# A nanobody against a 2-oxoacid:acceptor oxidoreductase

A phenylalanine stands out from a helix of our target, a 2-oxoacid:acceptor oxidoreductase from Syntrophomonadaceae (possibly one domain of it). Around it lie leucines and a methionine, and beyond them a loop bearing a proline and an aspartate. All structures and outcomes here come from computation, not experiment.

Target: MARGVVTFSSDRCKACGLCILFCPKQIMGFDKTSINILGYHPVSLVKPEDCNGCGICAVMCPDLVIEVGRE

Starting nanobody: QVQLQESGGGLVQAGGSLRLSCAASGTIISINILGWYRQAPGKERELVAGINPGGTTPYADSVKGRFTISRDNAKNTVYLQMNSLKPEDTAVYYCAVFRRLPGRRHAYEYYWGQGTQVTVSS

Numbering runs sequentially along each chain, without an antibody scheme. Each step modifies the best design so far, the parent sequence.

Initially, the binder's Ile33, Leu47, Asn52, Thr56, Pro58 and Phe98 cover the target's Leu18, Leu21, Phe22 and Met60. Binder Tyr37 hydrogen-bonds to the backbone of target Cys16, and binder Glu44 pairs with target Lys32.

## The CDRs around Phe22

What happens with Y59I/R100T/A107D?

Result: a large predicted loss. The binder's Tyr59 in CDR2 only grazes target Leu21, and its Arg100 and Ala107 in CDR3 have no steady partners. The variant cannot be placed reliably, which these sparse contacts do not explain.

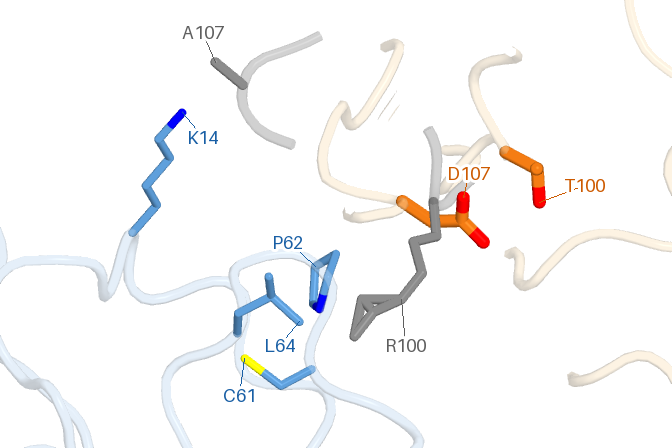
A107D and R100T near target Lys14, Pro62 and Leu64, overlaid on the parent's pose, with old side chains gray, new ones orange and target residues blue. Each close-up shows one of several predicted models, with close polar atoms joined by dashes; a bond that most other predictions lack is treated as absent in the text.

How does I28T/T56V/P58V fare?

Result: it scores far below the parent sequence. Binder Ile28 in CDR1 has no steady contact, but in CDR2 Thr56 rests on target Phe22, and Pro58 on Leu21 and Phe22. No dependable pose emerges, perhaps because branched valines fit this patch poorly.

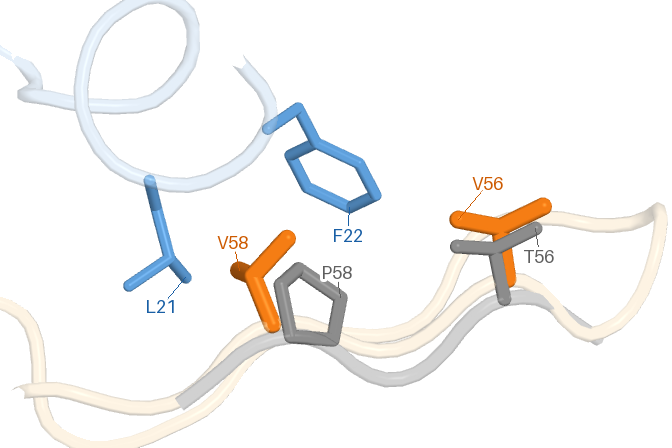
P58V and T56V beside target Leu21 and Phe22, overlaid on the parent's pose.

And G50S/T56V/Y110R?

Result: it underperforms badly in silico. Binder Gly50 skims target Leu21 and Phe22, leaving perhaps little room for a side chain. Tyr110 in CDR3 lies against target Pro62 and hydrogen-bonds to Asp63. With the variant's position uncertain, we cannot apportion blame.

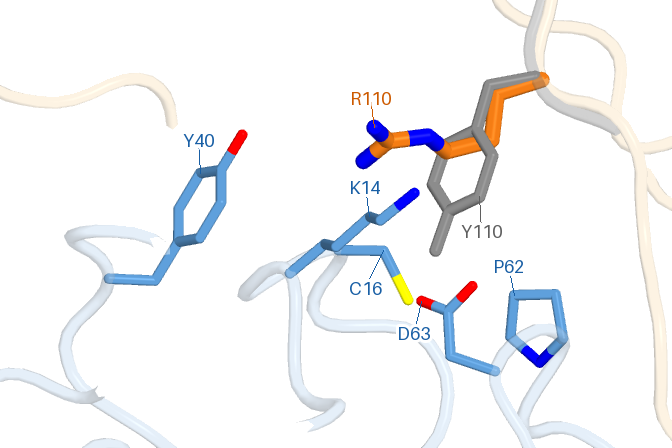
Y110R near target Lys14, Pro62 and Asp63, overlaid on the parent's pose.

What does I33V/N52D/Y59H do?

Result: it is predicted to stabilize the complex, and becomes the parent sequence. In CDR1, Val33 keeps isoleucine's contacts with target Leu18 and Met60 and adds Phe22. In CDR2, Asp52 keeps Phe22 and adds Met60, while His59 still just brushes Leu21. The smaller valine may let the surfaces settle together, though no swap is tested alone.

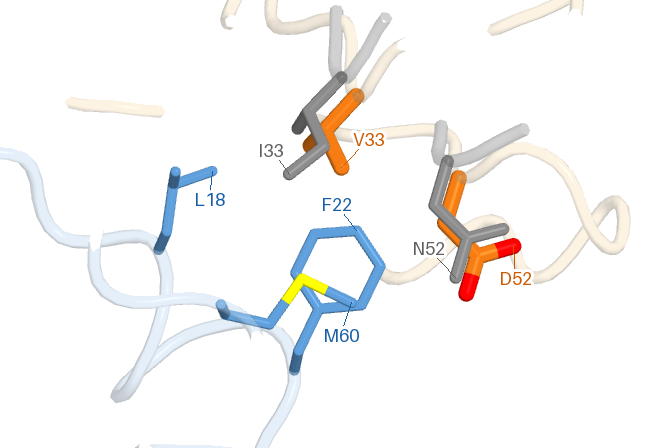
I33V and N52D with target Leu18, Phe22 and Met60.

## The Pro62 loop and the helical patch

Where does Y108L/Y110R lead?

Result: it outperforms the parent sequence in silico and is carried forward. Both CDR3 positions stay against target Pro62. Arg110 turns tyrosine's hydrogen bond with Asp63 into a salt bridge, which plausibly outweighs its proximity to the target's positive Lys14. Y110R also appeared in the third step, so its companions evidently matter.

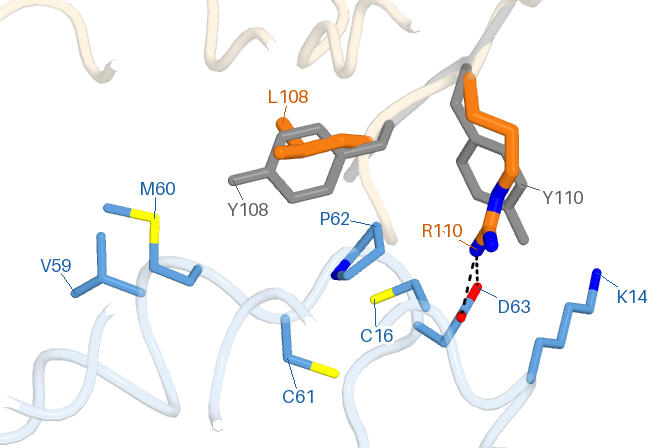
Y110R and Y108L among target Lys14, Pro62 and Asp63.

What should we expect of T56A/P58F/L108F?

Result: a much poorer predicted binder, with no trustworthy pose. Alanine offers target Phe22 less surface than threonine. The phenylalanines may crowd Leu21 and Phe22 from binder position 58, or sit differently on Pro62 from position 108.

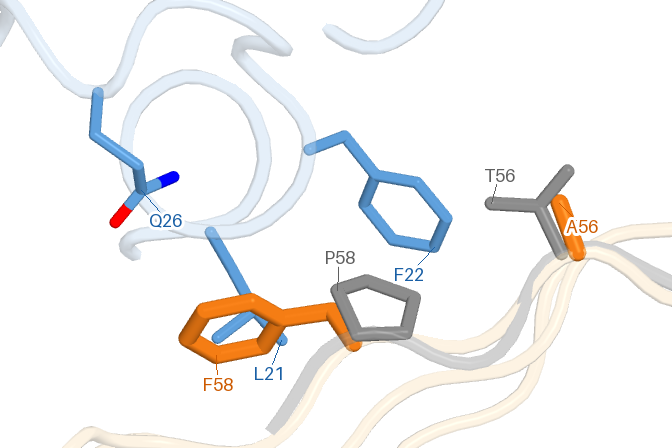
P58F and T56A near target Leu21, Phe22 and Gln26, overlaid on the parent's pose.

How about V33E/T56R/R110W?

Result: it is predicted to destabilize the complex greatly. Binder Glu33 keeps target Met60 but loses Leu18 and Phe22, as might be expected of a charge on a nonpolar patch. Arg56 makes only glancing contact with Phe22 and the target's Ile56. Trp110 lies on Cys16 and Pro62 without the salt bridge, and binder Leu108 leaves Pro62.

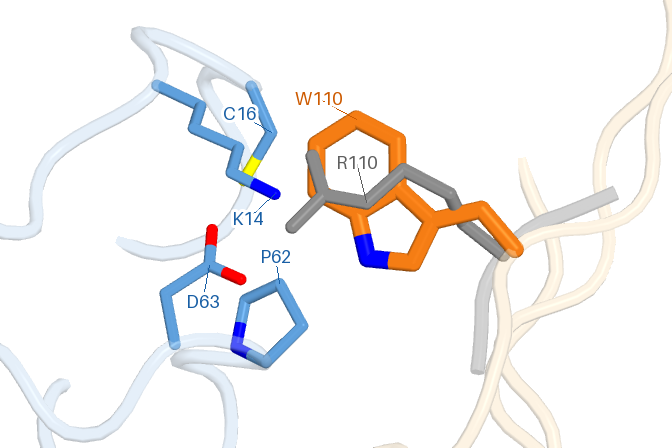
R110W with target Lys14, Cys16, Pro62 and Asp63.

What follows from P58V/H106E?

Result: the pair scores well below the parent sequence and yields no reliable pose. His106 in CDR3 hardly reaches target Leu64, so suspicion falls on removing the binder's Pro58 from Leu21 and Phe22. The added charge could also contribute.

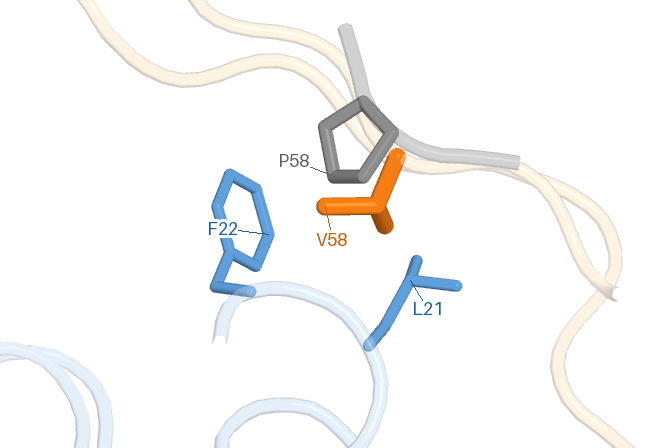
P58V beside target Leu21 and Phe22, overlaid on the parent's pose.

Does D52I/H59K make a difference?

Result: a steep predicted loss. Binder Asp52 lies against target Phe22 and Met60, seemingly good neighbors for isoleucine, while His59 is peripheral, near Leu21. The variant's placement is uncertain, and the contacts offer no clear reason.

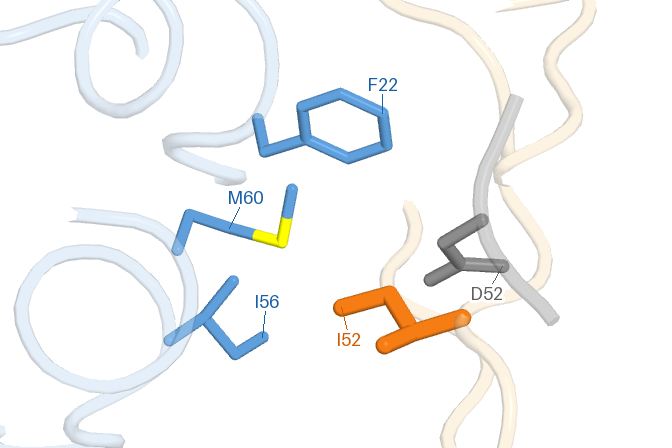
D52I near target Phe22, Ile56 and Met60.

What about G50Y/F98Y/R105F?

Result: it underperforms severely in silico, without a credible pose. Binder Tyr50 may be too bulky beside target Leu21 and Phe22. In CDR3, Tyr98 adds a hydroxyl to a ring that sits on Leu18 and Pro62, while Arg105 has no steady contact to lose.

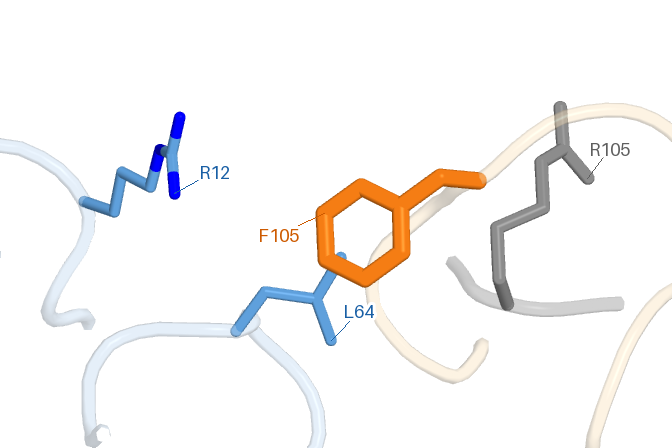
R105F near target Arg12 and Leu64, overlaid on the parent's pose.

How does P58L/F98L/R110K compare?

Result: it is a far poorer predicted binder and cannot be positioned with confidence. The leucines remain nonpolar but replace rings that meet target Leu21 and Phe22, and Leu18 and Pro62. Lysine keeps the charge for Asp63 with a different reach. Shape may matter as much as chemical class.

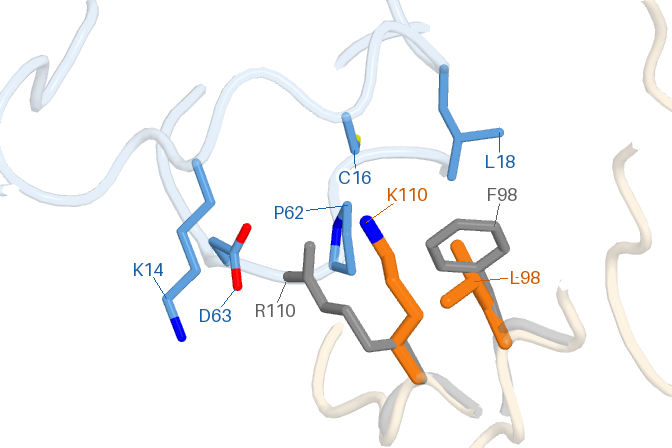
R110K and F98L near target Leu18, Pro62 and Asp63, overlaid on the parent's pose.

## CDR3 along the target's backbone

What comes of I28S/R105K/L108D?

Result: a predicted gain, giving a new parent sequence. Binder Ser28 remains without a steady partner, and Lys105 now brushes target Leu64. Asp108 retains contact with Pro62 and adds a backbone-to-backbone hydrogen bond there, while binder Arg104 gains one to the backbone of target Ala58. Neither bond uses the new carboxylate, suggesting that the loop seats differently.

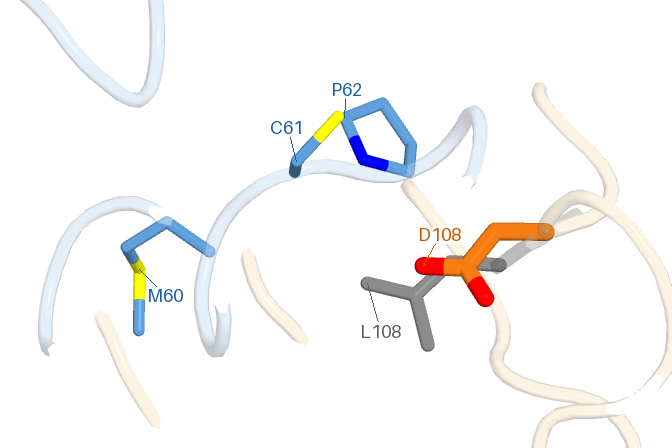
L108D beside target Met60, Cys61 and Pro62.

And D52S/R104V/K105R?

Result: it is predicted to destabilize the complex substantially. Binder Ser52 still meets target Phe22, but Val104 loses arginine's Ala58 bond and Leu64 contact, and Arg105 has no steady partner. Asp108's backbone bond to Pro62 also disappears. A new bond from binder Arg100 to the Met60 backbone apparently cannot compensate.

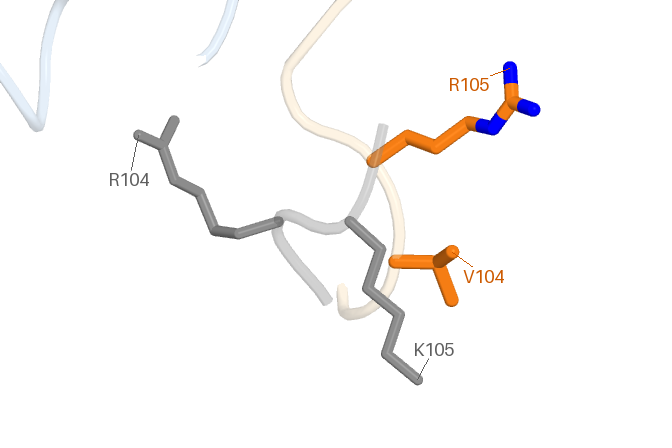
R104V and K105R, with the old binder overlaid on the new pose and no target residue close enough to draw.

What does D52I/R110F bring?

Result: it scores far below the parent sequence. Binder Ile52 adds target Met60 to its Phe22 contact, Phe110 rests on Cys16 and Pro62, and Arg100 bonds to the Met60 backbone. The Asp63 salt bridge is gone, a likely cost, although D52I also featured in an earlier loss.

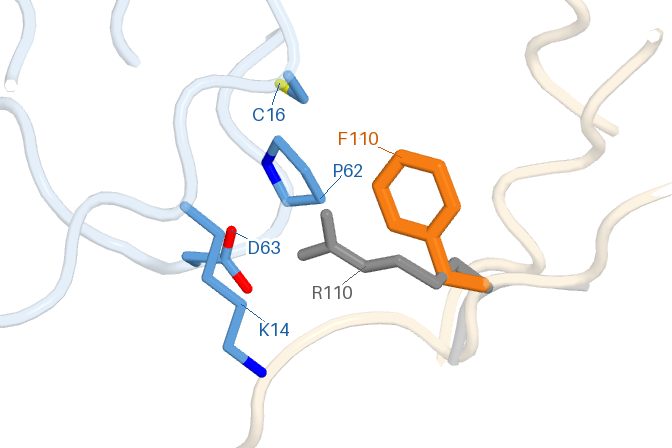
R110F with target Lys14, Cys16, Pro62 and Asp63.

What is the effect of D52T/F98P/R104Y?

Result: a heavy predicted loss, with no convincing pose. Binder Thr52 alters a contact with target Phe22. Proline at 98 removes the aromatic ring from Cys16, Leu18 and Pro62 and may distort CDR3. Tyr104 may be unable to reproduce arginine's bond to Ala58.

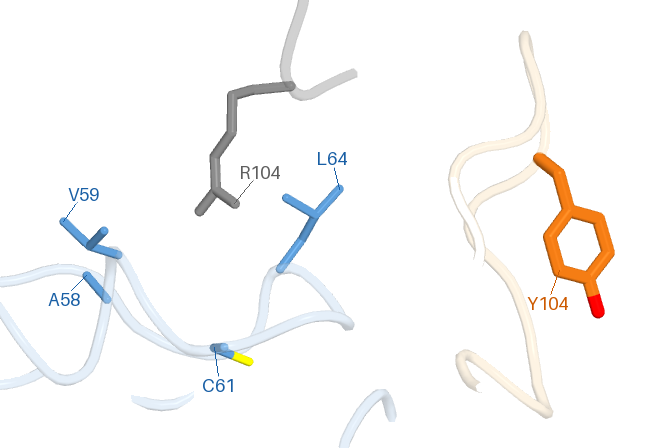
R104Y near target Ala58, Val59 and Leu64, overlaid on the parent's pose.

How does P58A/R100H/A107V turn out?

Result: it underperforms markedly in silico, and its placement is unreliable. Alanine at binder position 58 offers less to target Leu21 and Phe22. Histidine may be too short to keep Arg100's bond to the target's Val59 backbone, and valine adds bulk where Ala107 skims Pro62, Asp63 and Leu64.

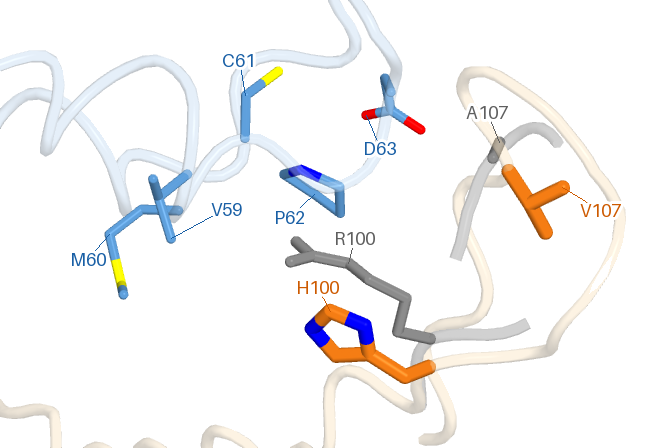
R100H and A107V near target Val59, Pro62 and Asp63, overlaid on the parent's pose.

## The whole interface

The best design carries I28S/I33V/N52D/Y59H/R105K/Y108D/Y110R. It scores far above the start, with a confidently predicted interface.

Final nanobody: QVQLQESGGGLVQAGGSLRLSCAASGTSISINVLGWYRQAPGKERELVAGIDPGGTTPHADSVKGRFTISRDNAKNTVYLQMNSLKPEDTAVYYCAVFRRLPGRKHADERYWGQGTQVTVSS

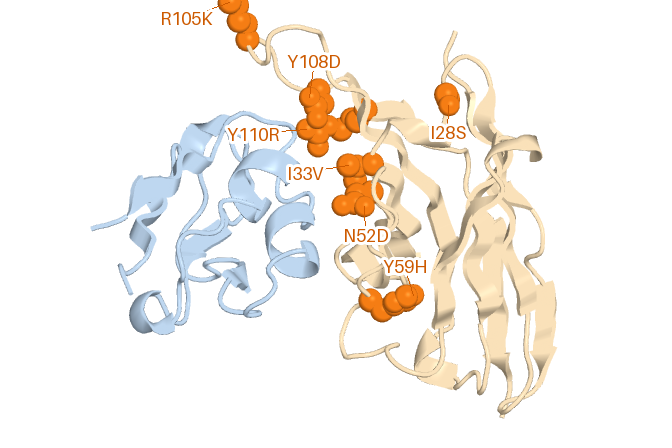
The final complex, with the target pale blue, the binder pale orange and side chains that differ from the start as orange spheres.

What does this target want? Over its Leu18, Leu21, Phe22 and Met60, the predictions favor compact binder side chains: Val33, Asp52, Thr56 and Pro58, with glycine left at 50. Framework Tyr37 and Leu47, never varied, meet the target's Cys16 and its stretch from Gly17 to Leu21.

In CDR3, the predictions favor aromatic Phe98 across Cys16, Leu18 and Pro62, and long hydrogen-bond donors, Arg100 and Arg104, reaching the backbone of target Val59 and Ala58. They also favor Asp108 against Pro62 and positive Arg110 opposite Asp63.

They argue against replacing the binder's Pro58, Thr56, Asp52 or Phe98, adding a side chain at 50 or a charge at 33, and trading these arginines for hydrophobic residues. Because swaps always come in groups, each preference remains an inference.